Side-chain swaps in a minibinder against ribonuclease VapC

Target, bacterial ribonuclease VapC: MVAADGSRRCDRVPRLKYLLDTHAFVWAAAEDDRLSAKAARVIATTAWEQLAISDVTLQEIGLLVHSRRLRLAGSPGTVLRPLLEFLTVLPITLDIAFTAPSLPLAHGDQFDRIIAATAKVHRLVLVSKDANIAEAGIVETLW

Starting minibinder: MAERILERLKYVDKYGSKEQRYAIYRALLSQLSEEEFEEFIQFLIENGEYNFVITLRRFWRRLR

Modelled complex:
Amino acid sequence: MVAADGSRRCDRVPRLKYLLDTHAFVWAAAEDDRLSAKAARVIATTAWEQLAISDVTLQEIGLLVHSRRLRLAGSPGTVLRPLLEFLTVLPITLDIAFTAPSLPLAHGDQFDRIIAATAKVHRLVLVSKDANIAEAGIVETLW
Amino acid sequence: MAERILERLKYVDKYGSKEQRYAIYRALLSQLSEEEFEEFIQFLIENGEYNFVITLRRFWRRLR
């Protein structure tokens, strides 16, 4: 694995720049106009090798769809995979798992904490509408 | 010319089925050189049409 695909990406791979939170990713994938103009511009104009989501975002989407808090206009494979397959999916790591609970978020569920921690550990700009995360000053945010 | 293409994209986005939209995206992109595609993408960016940019870049990557 590392030899063939790594040589294509590892030898001077562009650095990741942006992490999309769950709603930003879903709205981009679904062509939803709730994506802000600034977030849409960044996603539209940034090389997709420099965009990421957390693997926990996939779990969150599954839960939101199951609970009917998010509705997709088709199967997940039809709606999400066309964009997802071009993005980097970052796994939760030991550093992220231990960073997430320590974040000074006044309010936020486990998904918010892990996503913010992922952005912090990887030094990414978090594309997120969440004003609480922005005001906490944990990571640079964009919306 | 780019304006007419954008008007067609907006029309099919508003009134067309998903299958009609995607057929038009493929037909448009199959006719463009890489330079023409980048010029059209720049036109869309200048007009604030970022969702079309995201969608068309996705289709372009799949045509490679």

All structures and binding outcomes here were predicted computationally, and none was measured.

Mutant 1 made the swaps V53->P and T55->L in the binder's fourth helix. Predicted target engagement was greatly reduced relative to the starting design. V53 had rested against target A44, and T55 had hydrogen-bonded to target E31. The mutant could not be placed reliably on the target. Proline lacks the backbone NH that a helix needs and may have distorted this one, but neither swap was tested alone.

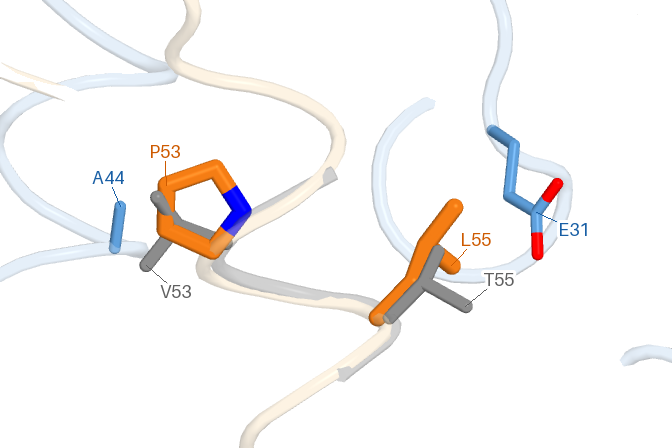
V53->P and T55->L overlaid on the earlier pose near target E31 and A44, with old side chains gray, new ones orange and target residues blue. In every panel, a dashed line is a polar contact in that particular model; the text goes by what most predictions agree on, which may be fewer bonds.

Mutant 2, the starting binder carrying D13->S and N51->H, far outperformed it in predicted binding. Serine removed a negative charge in helix 1 that had sat close to target E31. In helix 4, N51 had only grazed target D32, D33 and L35, whereas histidine lay against target E31 and L35 and hydrogen-bonded to the D32 backbone. Less repulsion, a closer fit to this loop, or both may have outweighed the loss of binder R58's salt bridge to E31. Both swaps were kept.

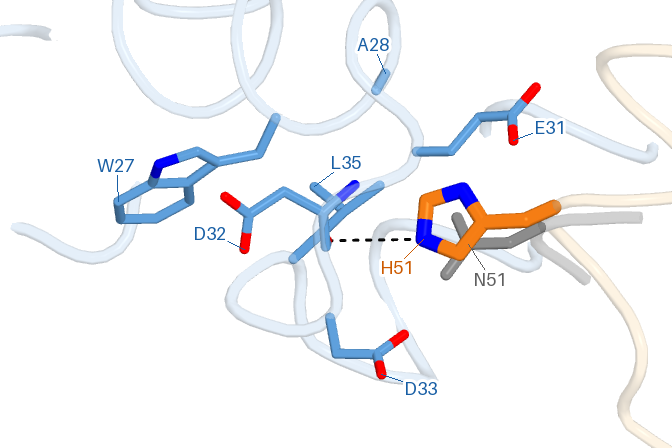
N51->H beside target W27, E31, D32, D33 and L35.

Mutant 3 combined H51->K, V53->I and R58->I and was computed to be affinity-reducing relative to the best design so far. Lysine formed a salt bridge with target D33 but gave up histidine's contacts with target L35 and the D32 backbone. I53 still touched target A44, and I58 added target W48 to that position's nonpolar contacts. Losing the histidine was a plausible cost, though not an isolated one. The swaps were dropped.

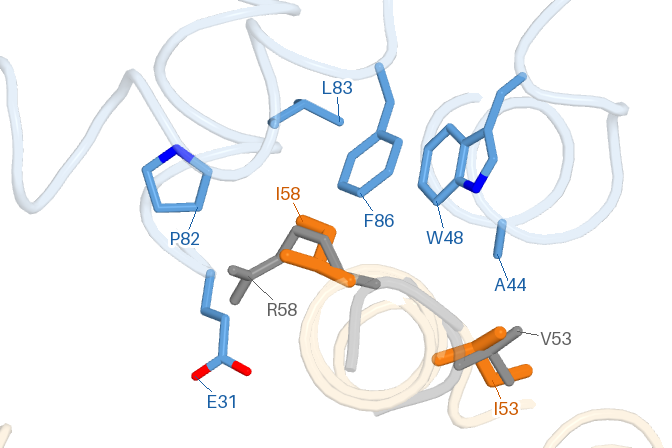
R58->I and V53->I with target A44, W48, P82, L83 and F86.

Mutant 4, the Y50->R variant, was predicted to be a much weaker binder than the best design so far. The helix 4 tyrosine had covered A37, A40, R41 and A44 along a target helix, and with arginine no dependable complex emerged. A flat ring probably suited this alanine-rich surface better than a flexible, positive side chain next to target R41.

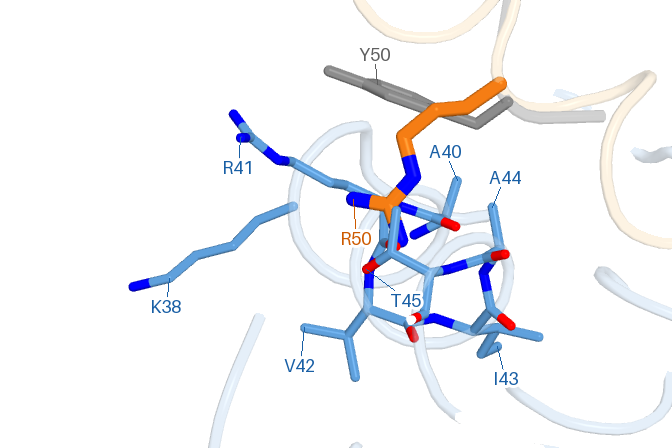
Y50->R superimposed on the earlier pose near target A40, R41 and A44.

Mutant 5 introduced R58->W, R61->Y and R62->H, and the predicted consequence was weakened binding. Near the end of helix 4, W58 hydrogen-bonded to the backbone of target P82 but lost contact with target L83. Y61 stayed against target W48 and F86 without arginine's salt bridge to target E49, and H62 replaced a salt bridge to target E85 with a hydrogen bond. Added bulk or lost charge pairing could have been responsible.

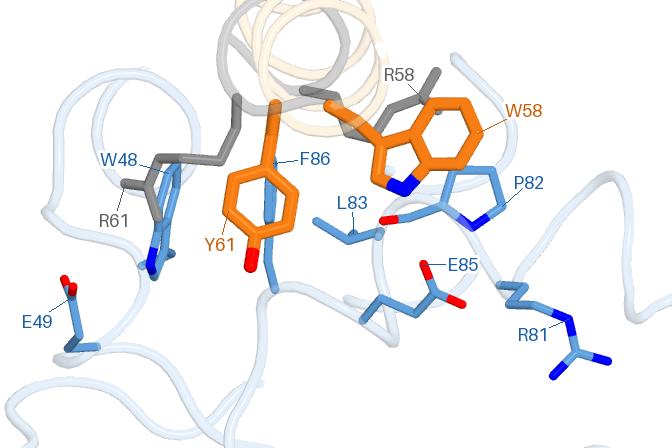
R58->W and R61->Y among target W48, E49, P82 and F86.

In mutant 6, Y50->D, H51->N and T55->R likely made the binder far looser, according to the prediction. The old residues had contacted the target helix around A40 and the loop around E31, and the new ones yielded no trustworthy bound structure. Aspartate offered little surface to cover the target's alanines, and asparagine undid the earlier histidine swap, but the individual costs were unresolved.

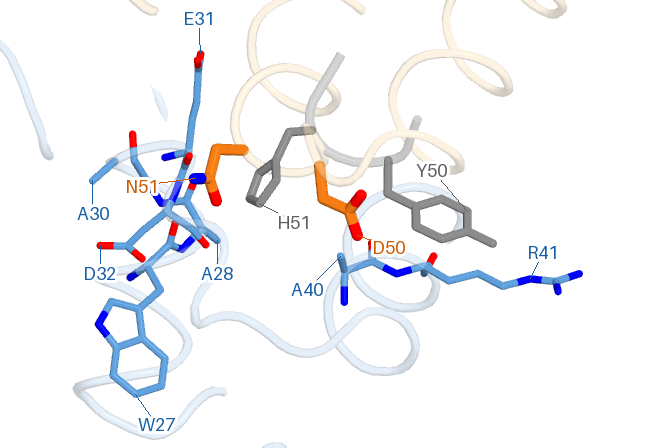
H51->N and Y50->D laid over the earlier pose near target E31, D32, A40 and R41.

Mutant 7 carried only R57->S, which sharply reduced predicted target engagement. From helix 4, R57 had hydrogen-bonded to the backbone of target A44 and T46 while lying against target W48. The mutant's position on the target was uncertain. Serine was presumably too short to reach those backbone groups or to cover the tryptophan ring.

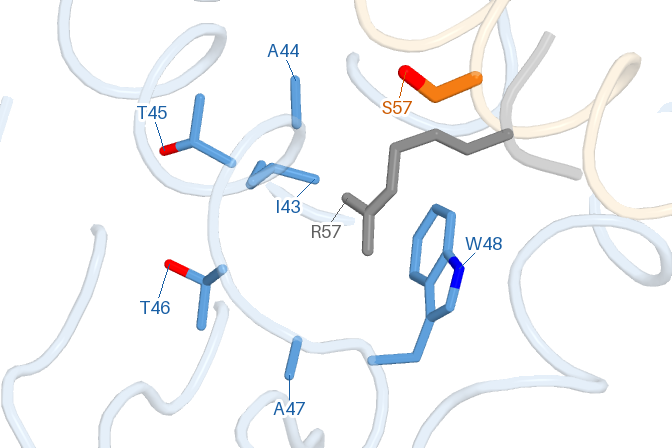
R57->S beside target A44, T46 and W48.

Mutant 8, carrying I45->F and T55->V, fell far short of the best design so far in predicted binding. I45, in helix 3, had touched target T45, and binder T55 had hydrogen-bonded to target E31. No reliable complex was obtained. Phenylalanine may have been too bulky for its site, while valine kept threonine's shape without the hydroxyl, but the contacts could not establish which swap mattered.

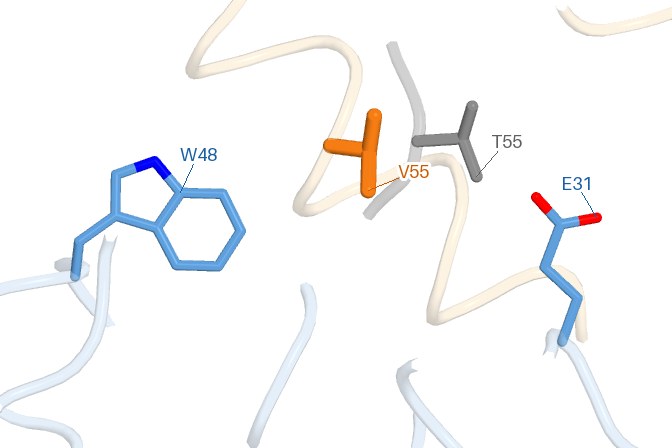
T55->V overlaid on the earlier pose with target E31 and W48.

Mutant 9 combined Y50->I, I54->L and R62->Q and was computed to be strongly affinity-reducing. Y50 and I54 had together covered the target helix around A44, and R62 had paired with target E85. The new contacts could not be assigned with confidence. The swaps removed a ring, shifted a side-chain branch and neutralized a charge, any of which might have contributed.

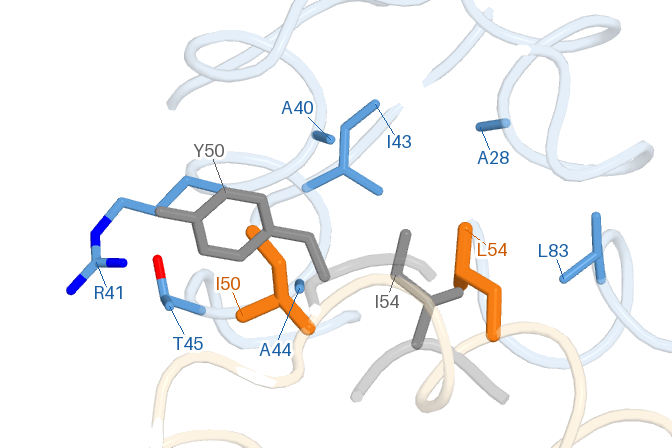
Y50->I and I54->L near target A40, R41, I43 and A44.

Mutant 10, the K18->E, Y50->E and R57->H variant, was a much weaker predicted binder than the best design so far, which was still mutant 2. K18 in helix 2 had touched target T78, while Y50 and R57 had met the target on either side of A44. No convincing binding mode remained. This agreed with the losses seen when Y50 or R57 was replaced alone and revealed little about K18.

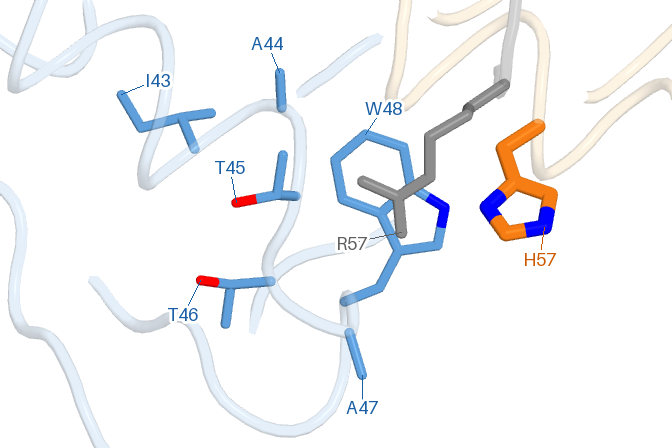
R57->H superimposed on the earlier pose beside target A44, T46 and W48.

Mutant 11 made the single swap R58->A, and the predicted consequence was strengthened binding. Arginine had lain across target P82, L83 and F86, whereas alanine sat against target W48 and F86. Elsewhere, binder K18 gained a salt bridge to target E31 and a hydrogen bond to the A30 backbone, binder Y22 reached target T78, and binder Y50 left target A37. Replacing a long, charged side chain with a methyl group on this nonpolar patch may have let the binder settle more comfortably. The swap was carried forward.

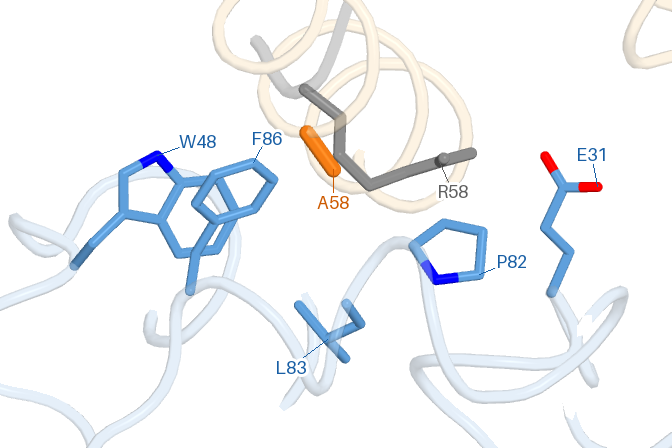
R58->A among target W48, P82, L83 and F86.

In mutant 12, Y50->I and I54->W were expected to make the binder far looser than the best design so far. I54 had nestled among target I43, A44 and L83, and Y50 had covered target A40, R41 and A44. The mutant found no well-defined seat. Tryptophan may have overfilled the space, although losing the tyrosine might have been enough.

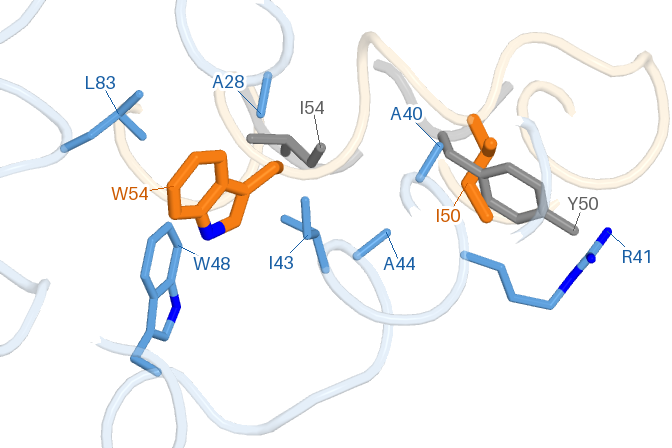
I54->W and Y50->I with target A40, R41, I43, A44 and L83.

Mutant 13 carried R61->Q, and predicted target engagement was comparable to that of the best design so far. Arginine had rested on target W48 and F86 and formed a salt bridge with target E49. Glutamine kept the F86 contact and hydrogen-bonded to W48, which suggested that the salt bridge was replaceable. R61 was retained.

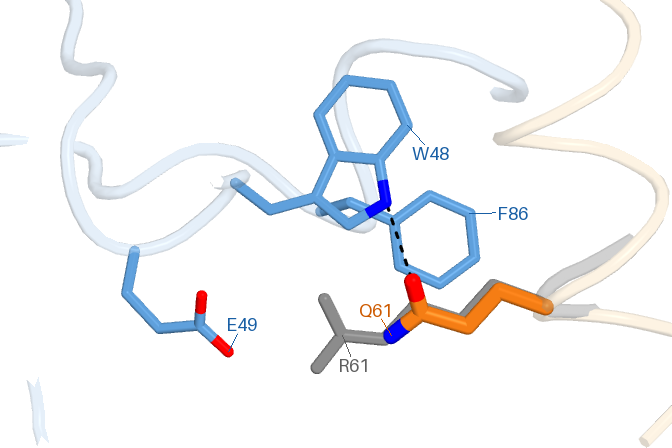
R61->Q beside target W48, E49 and F86.

Mutant 14, carrying R21->D, Y50->F and H51->Y, underperformed the best design so far in predicted binding. In helix 2, aspartate turned a salt bridge with target E31 into a close approach of like charges. F50 preserved the tyrosine's contacts, while Y51 spread toward target D33 and A40 and moved its hydrogen bond from the backbone of target D32 to that of L35. Contacts gained elsewhere did not compensate. The charge reversal seemed the likeliest cause, though it was not tested alone.

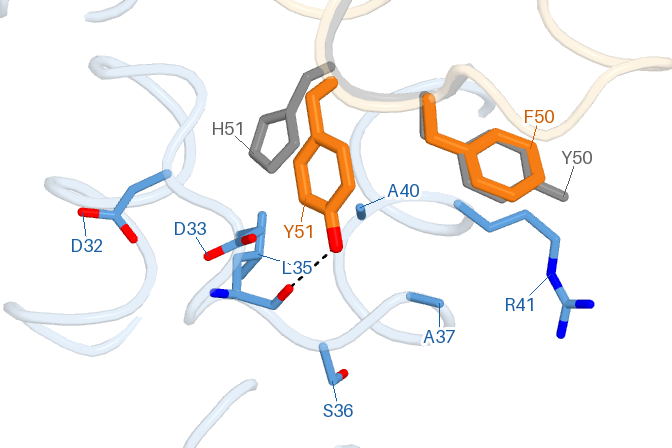
H51->Y and Y50->F near target D32, D33, L35, A40 and R41.

Mutant 15 combined H51->P, V53->I and R61->L and was computed to be severely affinity-reducing. H51 had held the target loop at E31, D32 and L35, V53 had touched target A44, and R61 had reached target W48, E49 and F86. The modelled complex was too uncertain to interpret. Proline could have both removed the loop contacts and disturbed helix 4, but its share of the loss was unknown.

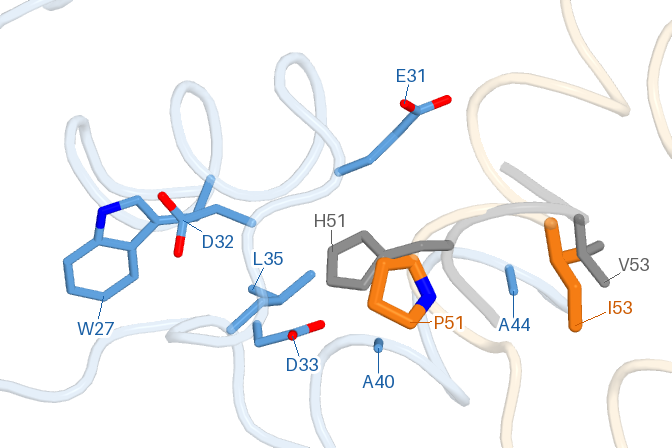
H51->P and V53->I with target E31, D32, L35 and A44.

Mutant 16, the Y25->F, Y50->R and R61->V variant, was predicted to bind much more weakly than the best design so far. Phenylalanine lacked the hydroxyl through which Y25, in helix 2, had bonded to target E31, and valine could not pair with target E49. No credible placement emerged. Y50->R had already caused a large loss alone, so the other swaps could not be judged.

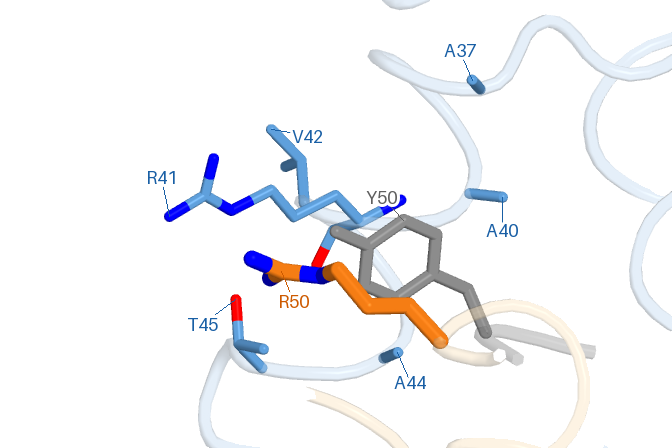
Y50->R laid over the earlier pose near target A37, A40, R41 and A44.

Mutant 17 introduced R62->K, and the predicted consequence was preserved binding. Like arginine, lysine formed a salt bridge with target E85 and leaned on target F86. Either long, positive side chain apparently served here, and R62 stayed.

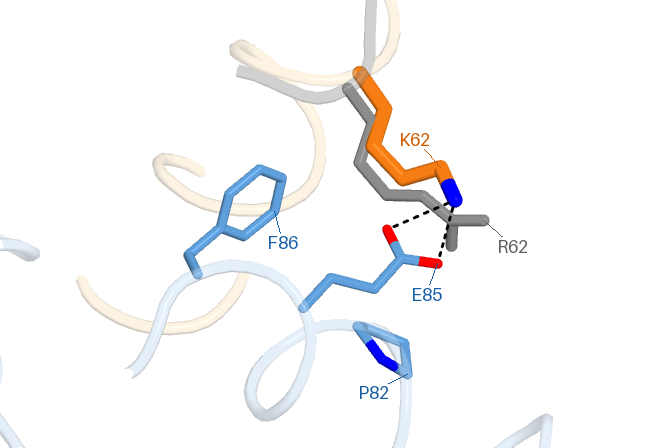
R62->K beside target P82, E85 and F86.

In mutant 18, L29->V, E34->P and T55->I were predicted to make the binder tighter than the best design so far. Binder positions 29, in helix 2, and 34, in helix 3, had no lasting target contact before or after. I55 stayed against target E31 without threonine's hydrogen bond. Binder Y22 gained contact with target P82 and binder I54 with target A40, while binder K18 lost its bonds to target A30 and E31. These mixed changes did not clearly explain the gain or single out a swap. All three were kept.

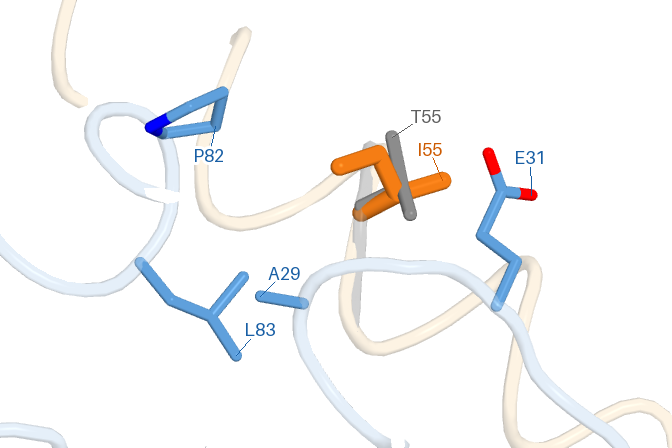
T55->I among target A29, E31, P82 and L83.

Mutant 18 was the best design overall, with far better predicted binding than the start. It carried D13->S, L29->V, E34->P, N51->H, T55->I and R58->A.

Final sequence: MAERILERLKYVSKYGSKEQRYAIYRALVSQLSPEEFEEFIQFLIENGEYHFVIILRAFWRRLR

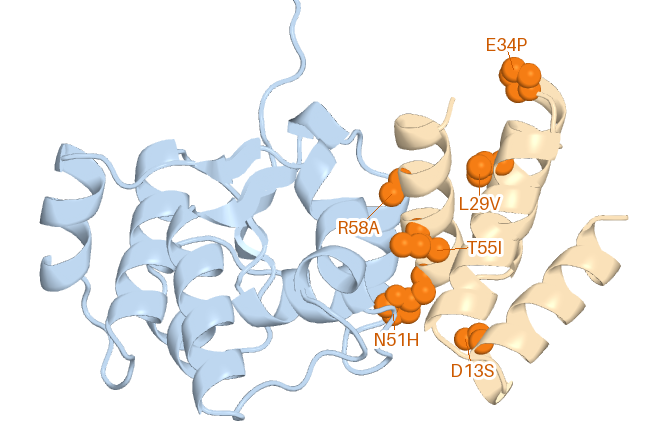
The final complex, with the target pale blue, the binder pale orange and side chains that differ from the start as orange spheres.

Against VapC, the predictions favored an interface carried by binder helix 4. The clearest preferences, each supported by a single swap, were tyrosine at 50 over target A40, R41 and A44, arginine at 57 reaching the target backbone beside W48, and a small alanine at 58 against target W48 and F86. Binder position 61 accepted arginine or glutamine, and 62 accepted either arginine or lysine opposite target E85.

With less certainty, because swaps came together, the predictions favored histidine at binder position 51 against the target's acidic loop and branched nonpolar residues at 53, 54 and 55. Around target E31, they favored positive or neutral binder neighbors, namely R21, Y25 and an uncharged residue at 13. They argued against acidic side chains near E31, nonaromatic residues at 50 and shortening R57, and more tentatively against bulky residues at 54 or 58 and proline in helix 4.